# Minibinder interface design against a Chloroflexota GTP cyclohydrolase I domain protein

An aspartate, flanked by a histidine and a cysteine, sits in a loop of the target, a GTP cyclohydrolase I domain-containing protein from a Chloroflexota bacterium. The site also takes in a partly hydrophobic strand surface and an arginine-rich helix.

Target sequence, possibly one domain of the protein: MTVILAPQAAFESIPPSQQIVHGPITYVSHCVRHGLPFFGRAYVGYIPTTERLAPATLRRMVLQAARHGEGSLESELGSMLQVCIKPAGVALVTRSAHDCIGPRLLEGETARRSTWQGRYRADPSLRTEFLALCDQGLA

Starting 68-residue minibinder: QRERHIRILRKHMGRNLERQIRTAKDVKREFEEAAKIDPDDDLNQYTISQAELQIELREYVLRELEAQ

Structure prediction before any mutation:
């Protein structure tokens, strides 16, 4: 089981099937309907091939993708990782509170979204392991 | 009956606004700590500015709601 935030050199011997999980990463985005800001928490997993990202670099990528608006983190992060390190898979779980003006203001609302790419899409056990790590909080 | 429903809605809006303000303040604090490590990172400053905007906006709305 791979622990997030490990030094890059420490992962040189990690088996191809092991995943690197990082989170929670707090981000800000904006609602597509009203343009108002909202915050969320992201957990990112990837299956390394030859390269790994420093945790600070991954955090920056999440923040950059999220700035493009609601949904952009979920739709863009995988492509950004593919360009940088060509991972065998990418997993993303986000939890956000859409506190925009309107009906949701009365009830409050949280949304949980997940995206699976590459090996995560093909292998349910990787998804299950990723979610278990996220539920443990990755303290 | 109508007045009671409006009062209930007003209370829920106030509670949600207060929660949103607390969340934004927590986010601001988190990113102010991150900025101490990397003071030139525009992404930290962007997030701080967005949190400040949300606090200002939500506090304004809360004050208007309480003035009714």
């Amino acid at each position: 089981m791979t622990v997030i935030l490990a030094p890059q050199a420490a992962f040189e011997s990690i088996p191809p099937s092991q995943q690197i999980v990082h989170g929670p990463i707090t981000y800000v985005s904006h609602c597509v309907r009203h343009g108002l800001p909202f915050f969320g928490r992201a957990y990112v997993g990837y299956i390394p091939t030859t390269e790994r990202l420093a945790p600070a670099t991954l955090r920056r990528m999440v923040l950059q993708a999220a700035r493009h608006g609601e949904g952009s983190l979920e739709s863009e992060l995988g492509s950004m990782l593919q360009v940088c390190i060509k991972p065998a898979g990418v997993a993303l779980v986000t939890r956000s509170a859409h506190d925009c003006i309107g009906p949701r203001l009365l009830e409050g609302e949280t949304a949980r979204r997940s995206t699976w790419q590459g090996r995560y899409r093909a292998d349910p056990s990787l998804r299950t392991e990723f979610l278990a790590l996220c539920d443990q909080g990755l303290a | 009956q109508r007045e009671r429903h409006i009062r209930i809605l007003r209370k829920h809006m106030g509670r949600n606004l207060e929660r949103q303000i607390r969340t934004a303040k927590d986010v601001k604090r988190e990113f102010e700590e991150a900025a101490k490590i990397d003071p030139d990172d525009d992404l930290n400053q962007y997030t701080i500015s967005q949190a400040e905007l949300q606090i200002e906006l939500r506090e304004y709305v809360l004050r208007e709601l309480e003035a009714q």

All structures and binding effects described here were computed by a model, not measured. Each trial mutated the binder and was compared with the current lead, initially the starting design, which the model could not place confidently on the target.

## The binder's helices and first loop

Trial 1, Ala34Tyr + Leu43Glu, ranked worse. It added an aromatic ring to helix 2 and a negative charge to helix 3, but the binding position remained uncertain, so contacts could not explain the drop.

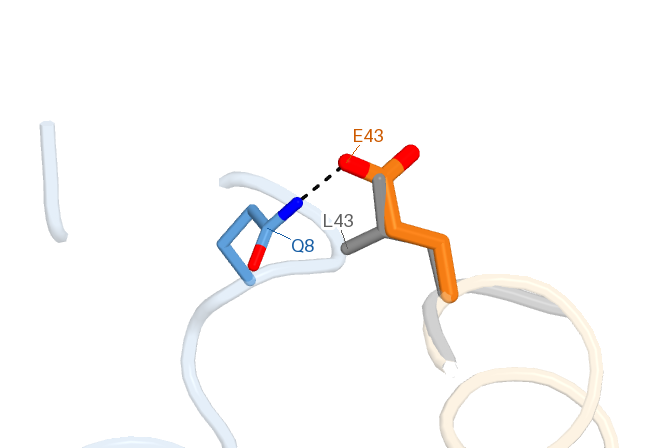
Leu43Glu near target Gln8, with the old binder laid onto the new pose; close-ups show old side chains in gray, new ones in orange and target residues in blue. Dashes in these pictures mark polar contacts in a single prediction; the text goes by what most predictions agree on, which may be fewer bonds.

In trial 2, His12Ile + Arg15Ala + Thr23Arg reduced predicted binding. The first loop became more hydrophobic and an arginine effectively moved along helix 2, again without a reliable pose to interpret.

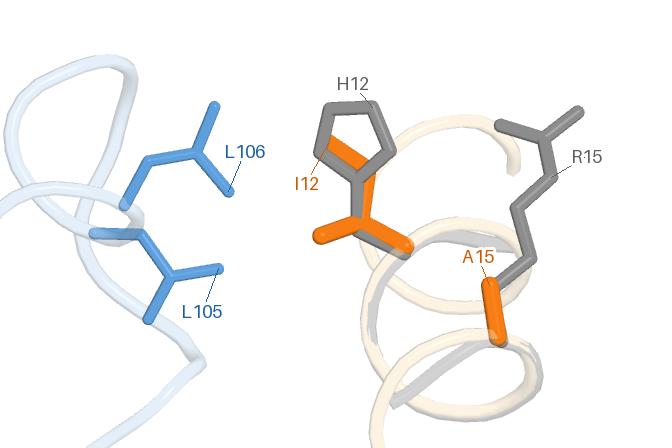
His12Ile and Arg15Ala with target Leu105 and Leu106, the old binder laid onto the new pose.

Val27Ile + Leu43Glu, in trial 3, ranked worse. Pairing the glutamate with a slightly larger side chain in helix 2 still left the binder without a settled position.

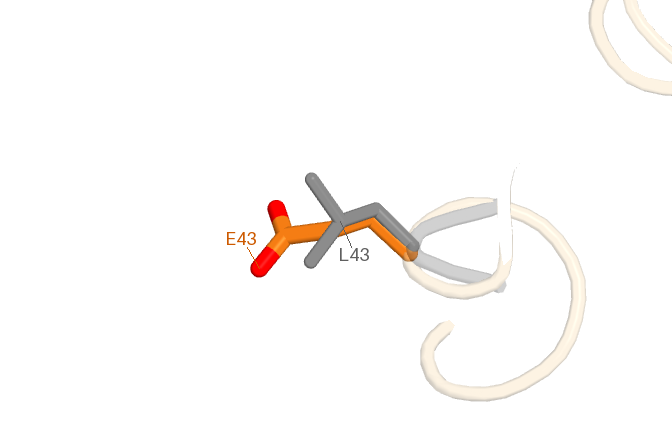
Leu43Glu, with the old binder laid onto the new pose and no target residue close enough to draw.

Trial 4, Gln20Arg + Ala34Tyr + Leu43Asn, ranked far better and became the current lead. A defined interface appeared. From helix 2, binder Arg20 formed a salt bridge with the target's loop aspartate, Asp99, and binder Tyr34 lay against target Arg59. From helix 3, Asn43 touched target Leu63 and hydrogen-bonded to target Arg67. Anchoring both ends of the site probably fixed the orientation. Tyr34 had not sufficed in trial 1, but no mutation here was tested alone.

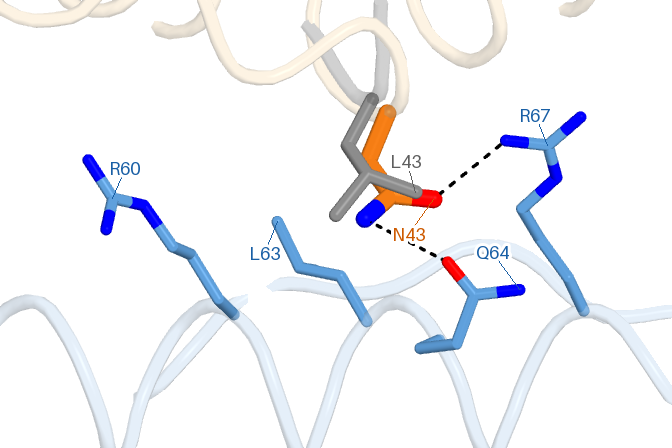
Leu43Asn with target Arg60, Leu63, Gln64 and Arg67.

With Leu9Met + Glu30Lys in trial 5, predicted binding fell sharply. Leu9, in helix 1, had rested on target Leu106, and Glu30, in helix 2, had hydrogen-bonded to target Thr26. The variant had no dependable pose, leaving the damage hard to assign.

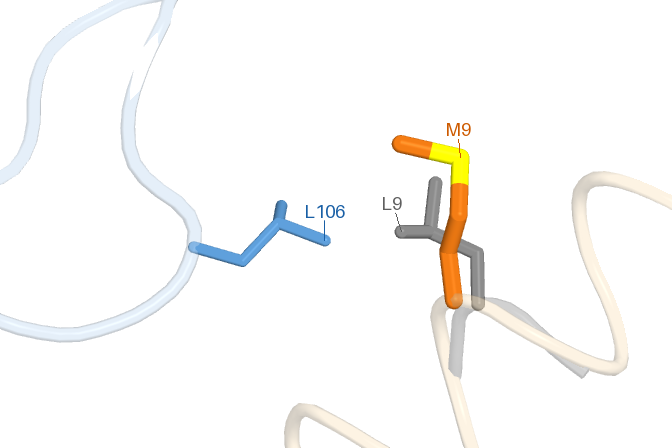
Leu9Met with target Leu106, the variant laid onto the earlier design's pose.

## The target's arginine-rich helix and strand surface

Trial 6, Met13Ser + Asn43Glu, greatly improved predicted binding and became the current lead. Binder Met13 had only grazed target Leu106, and the serine made no lasting contact. Glu43 kept the packing on target Leu63, added Gln64 and turned the hydrogen bond with Arg67 into a salt bridge, while binder Asp42 lost its own bridge to that arginine. Helix 1 also gained contacts: Arg4 met target His34, and His5 lay on target Leu36 and hydrogen-bonded to Asp99. An acid suited this basic helix chemically, though trials 1 and 3 suggested that Glu43 could not establish a pose by itself.

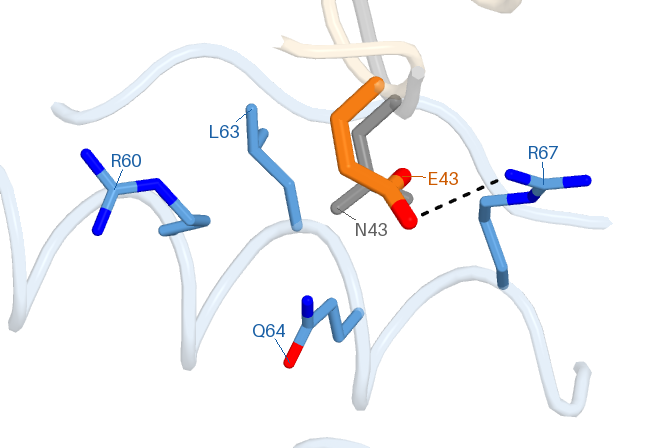
Asn43Glu with target Arg60, Leu63, Gln64 and Arg67.

Leu9Tyr + Phe31Leu ranked worse in trial 7. In helix 2, Phe31 had packed against target Thr26 and Leu63, whereas the smaller leucine only brushed Arg59. Binder position 9 switched from target Asp99 to Leu36, and binder His5 and Ile8 lost their hold on Asp99. Either a gap left by the phenyl ring or a disturbed helix 1 could have been responsible.

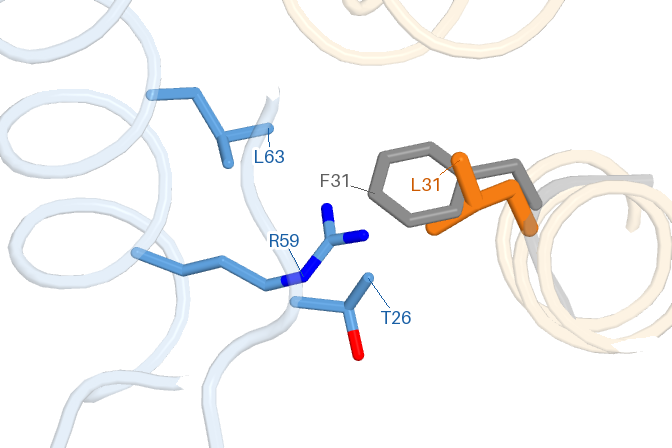
Phe31Leu with target Thr26, Arg59 and Leu63.

The model judged trial 8, His12Leu + Glu30Tyr + Arg58Ala, less likely to bind. Binder His12 had hydrogen-bonded to the backbone of target Asp99, and binder Arg58, in helix 3, had formed a salt bridge with its side chain. Neither replacement side chain could make such bonds. Tyr30 gave up target Thr26 for Pro7, and the pose shifted, plausibly because several polar anchors went at once.

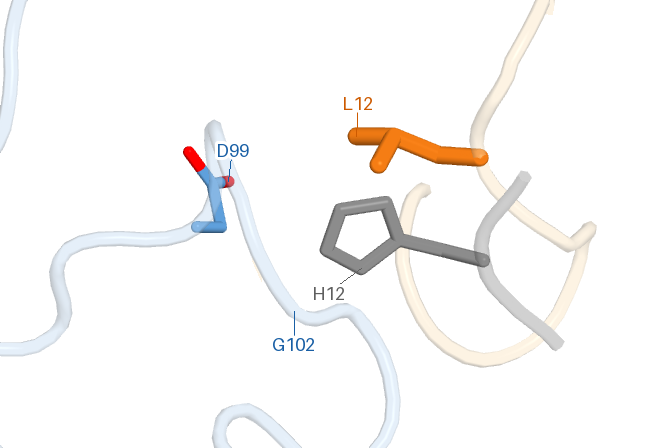
His12Leu with target Asp99 and Gly102.

Trial 9, Glu30Gln + Asp38Thr + Tyr46Gln, ranked far worse. Gln30 kept the hydrogen bond to target Thr26, but the binder's second loop lost the salt bridge from Asp38 to target Arg60. In helix 3, Tyr46 had packed on target Val28 and Arg67, while glutamine offered only a hydrogen bond to Arg67. Removing a ring and negative charge beside a basic surface probably outweighed that bond.

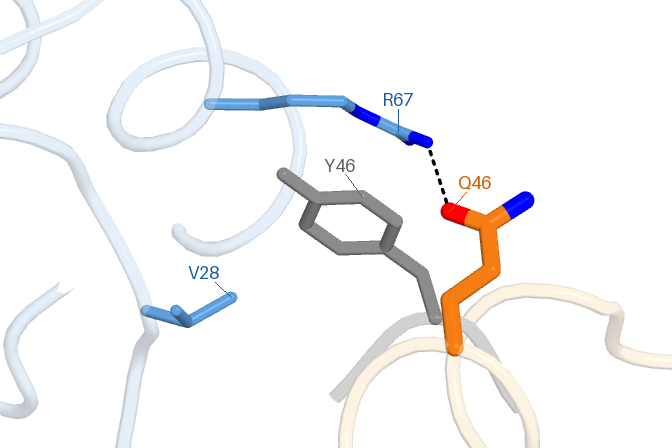
Tyr46Gln with target Val28 and Arg67.

## The target's loops and neighboring strands

Predicted binding was reduced by Ile8Thr + Glu30Asp + Asp41Glu in trial 10. Binder Ile8 had nestled among target His34, Leu36, Asp99 and Cys100, and the smaller, polar threonine lost His34. Asp30 no longer held target Thr26. Binder Glu41 preserved the salt bridge to target Arg60, making the shortened side chains the likelier cause.

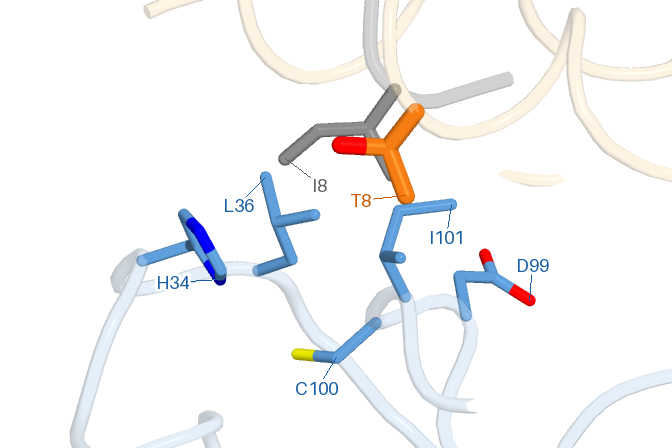
Ile8Thr with target His34, Leu36, Asp99, Cys100 and Ile101.

Trial 11, Arg19Asn + Glu30Lys, was much less likely to bind, by the model. Arg19, in helix 2, had lightly touched target Glu107 and Gly108, and asparagine made no stable contact. Lys30 still hydrogen-bonded to target Thr26, but binder His5 and Arg20 lost hydrogen bonds to target Asp99 and the His98 backbone, respectively. With target Arg41 nearby, an unfavorable charge reversal at binder position 30 could explain both this result and trial 5.

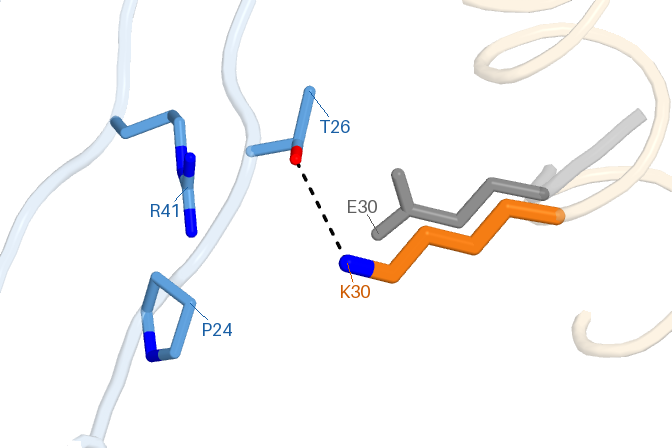
Glu30Lys with target Pro24, Thr26 and Arg41.

Val27Trp + Arg58His, in trial 12, ranked far worse. Binder Trp27 packed on target Thr26 and Phe39 just as valine had, while His58 traded the Asp99 salt bridge for a glancing contact. Binder Ile8 and His12 also lost packing on that aspartate. The bulky indole may have displaced the binder, or histidine may have been too short to hold the loop.

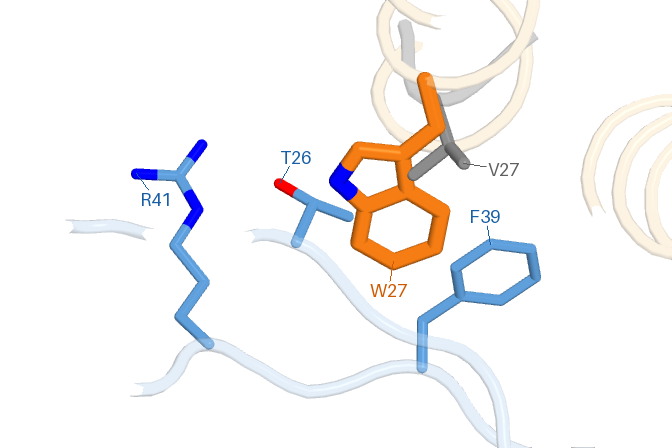
Val27Trp with target Thr26, Phe39 and Arg41.

In trial 13, His5Asn + Ile8Val + Phe31Trp cut predicted binding steeply. Binder Asn5 kept target Leu36 but lost Pro37 and the Asp99 hydrogen bond, and Val8 retained only target His34. Trp31 added contact with target Arg59, yet hydrogen bonds from binder His12, Arg20 and Glu30 disappeared. Smaller side chains on helix 1 and a larger one on helix 2 may together have unseated the binder.

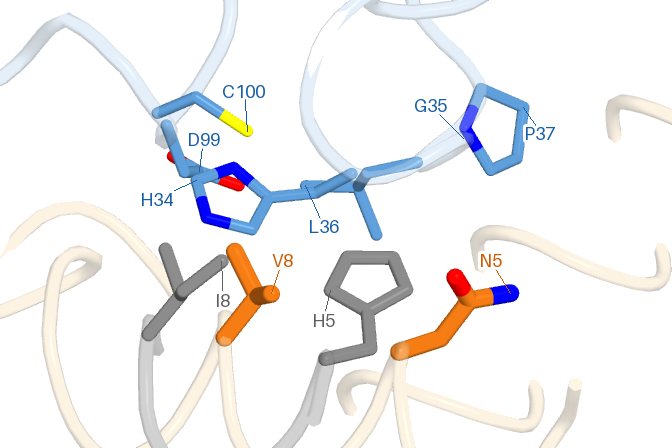
Ile8Val and His5Asn with target His34, Gly35, Leu36, Pro37, Asp99 and Cys100.

Trial 14, Arg20Ser + Tyr46Glu + Ala51Leu, ranked worse. Serine lacked the reach and charge with which binder Arg20 had engaged target Asp99 and the His98 backbone. Glu46 lost the tyrosine's packing on target Val28 and Arg67, despite a charge that might have suited the arginine. Leu51, in helix 3, touched target Phe39 as alanine had. The pose shifted, with helix 2 gaining contact on Phe39 and helix 1 losing it on Asp99.

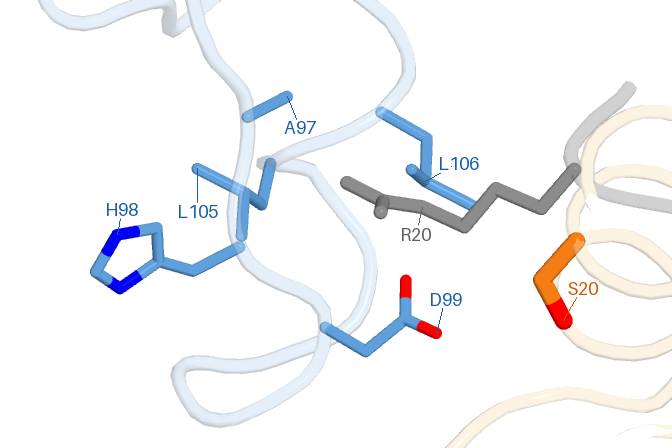
Arg20Ser with target Ala97, His98, Asp99, Leu105 and Leu106.

Ile8Trp + Asp38Tyr lowered predicted binding in trial 15. Binder Trp8 touched the same target residues as isoleucine, but neighboring Arg4, His5 and Leu9 lost contacts with target His34 or Asp99, suggesting crowding. Binder Tyr38 exchanged the salt bridge with target Arg60 for packing on Ala56, which may also have cost something.

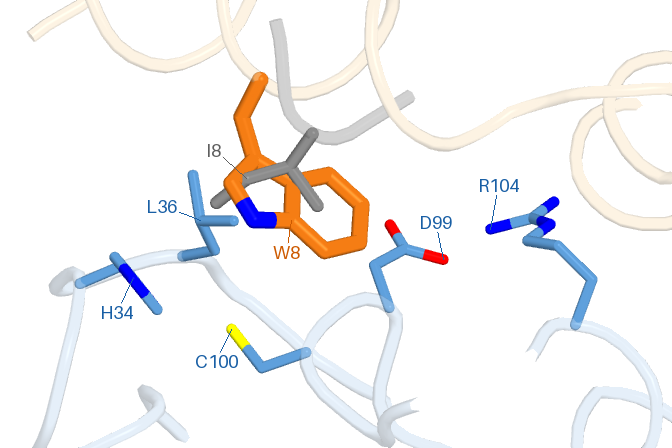
Ile8Trp with target His34, Leu36, Asp99, Cys100 and Arg104.

## The binder's third helix and the loop aspartate

Trial 16, Leu9Met + Tyr46Phe, left predicted binding essentially unchanged and was not kept. Binder Met9 touched target Asp99 more lightly than leucine had, while Phe46 preserved the packing on target Val28 and Arg67. The ring therefore seemed to matter more than the hydroxyl. Tolerance of Met9 here also pointed toward Glu30Lys as the problem in trial 5.

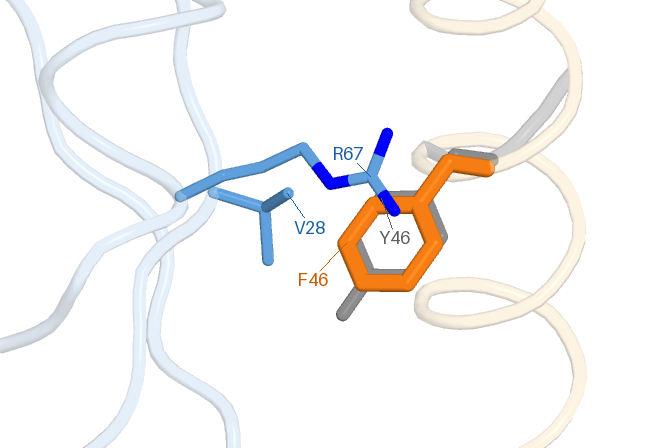
Tyr46Phe with target Val28 and Arg67.

Ile6Leu + His12Ile + Glu43Asn ranked about level with the current lead in trial 17 and was not carried forward. Binder position 6 stayed out of the interface, and Ile12 packed on target Asp99 without the backbone hydrogen bond. Asn43 returned to hydrogen-bonding with target Arg67, and binder Asp42 regained its salt bridge there, possibly compensating. Neither His12 nor Glu43 appeared essential, which cautioned against crediting trial 6 to the glutamate alone.

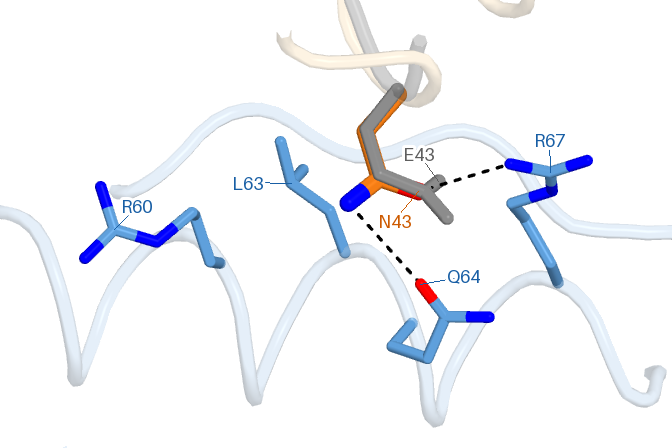
Glu43Asn with target Arg60, Leu63, Gln64 and Arg67.

Trial 18, Gln50Thr + Arg58Tyr, ranked better and became the current lead. In helix 3, Gln50 had touched only target Val28, whereas the compact, branched threonine also packed on Pro37 and Phe39. Binder Tyr58 replaced the salt bridge to target Asp99 with a hydrogen bond and packing, and binder Gln54 gained a hydrogen bond to the same aspartate. Given the alanine and histidine variants, position 58 seemed to need reach and a hydrogen-bond donor rather than charge, though Thr50 could have supplied the gain.

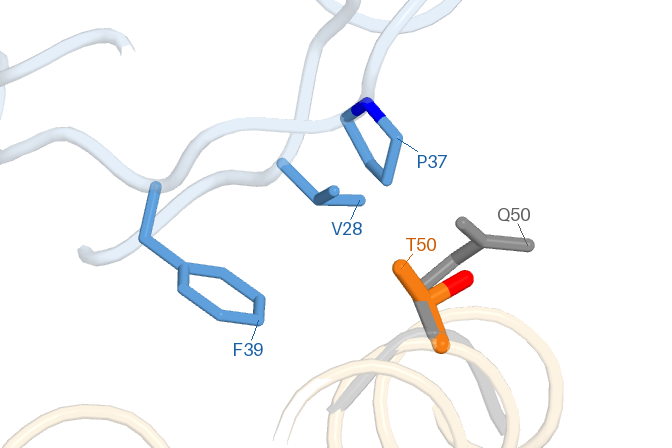
Gln50Thr with target Val28, Pro37 and Phe39.

With Arg4Glu + Ser13Ala + Asn16Gly in trial 19, the binder ranked far worse. Glu4 still packed on target His34. Binder Ser13 had by now acquired a hydrogen bond to target Glu107, which alanine could not make, and Gly16 lost a faint contact with target Gly108. These losses seemed small for so large a drop. The charge reversal, or glycine destabilizing helix 2, may have contributed.

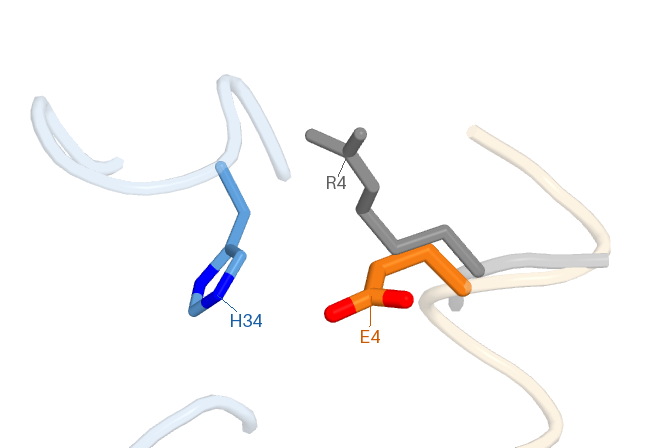
Arg4Glu with target His34.

## What the target wants from a binder

The best design came from trial 18 and carried Met13Ser + Gln20Arg + Ala34Tyr + Leu43Glu + Gln50Thr + Arg58Tyr. It ranked far above the start, with a confidently predicted interface.

Final sequence: QRERHIRILRKHSGRNLERRIRTAKDVKREFEEYAKIDPDDDENQYTISTAELQIELYEYVLRELEAQ

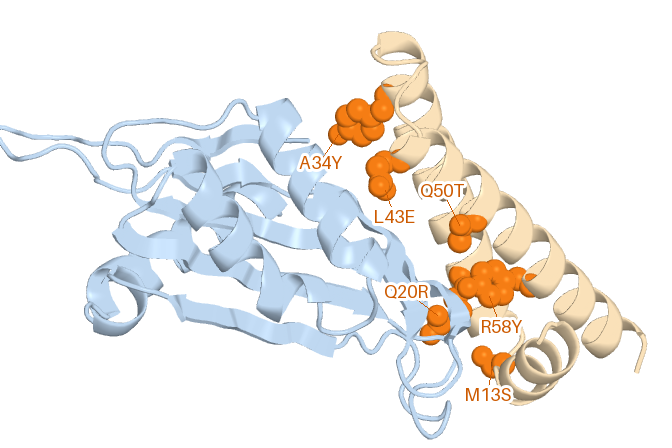
The final complex, with the target pale blue, the binder pale orange and side chains that differ from the start as orange spheres.

The predictions favored surrounding target Asp99 with hydrogen-bond donors: binder His5, Gln54 and Tyr58, with Arg20 supplying a salt bridge. Binder Ser13 and Arg15 gave target Glu107 similar partners. Beside target His34 and Cys100, binder position 8 did best with isoleucine, a medium-sized hydrophobic residue.

On the strand surface, the model preferred compact side chains at binder positions 27 and 50, against target Phe39. It also favored phenylalanine at 31, spanning target Thr26 and Leu63, and tyrosine or phenylalanine at 46, spanning target Val28 and Arg67. The target's basic helix was best met by binder Tyr34 on Arg59, acidic residues in the binder's second loop near Arg60, and glutamate or asparagine at binder position 43 near Arg67.

Because mutations were always tested in groups, these preferences remained inferences. The predictions argued against tryptophan at binder positions 8, 27 and 31, against removing the ring at 46, and against shortening the side chains at 20 and 58. They also disfavored replacing binder Glu30 opposite target Thr26: every variant that did so ranked worse, and both with lysine ranked far worse.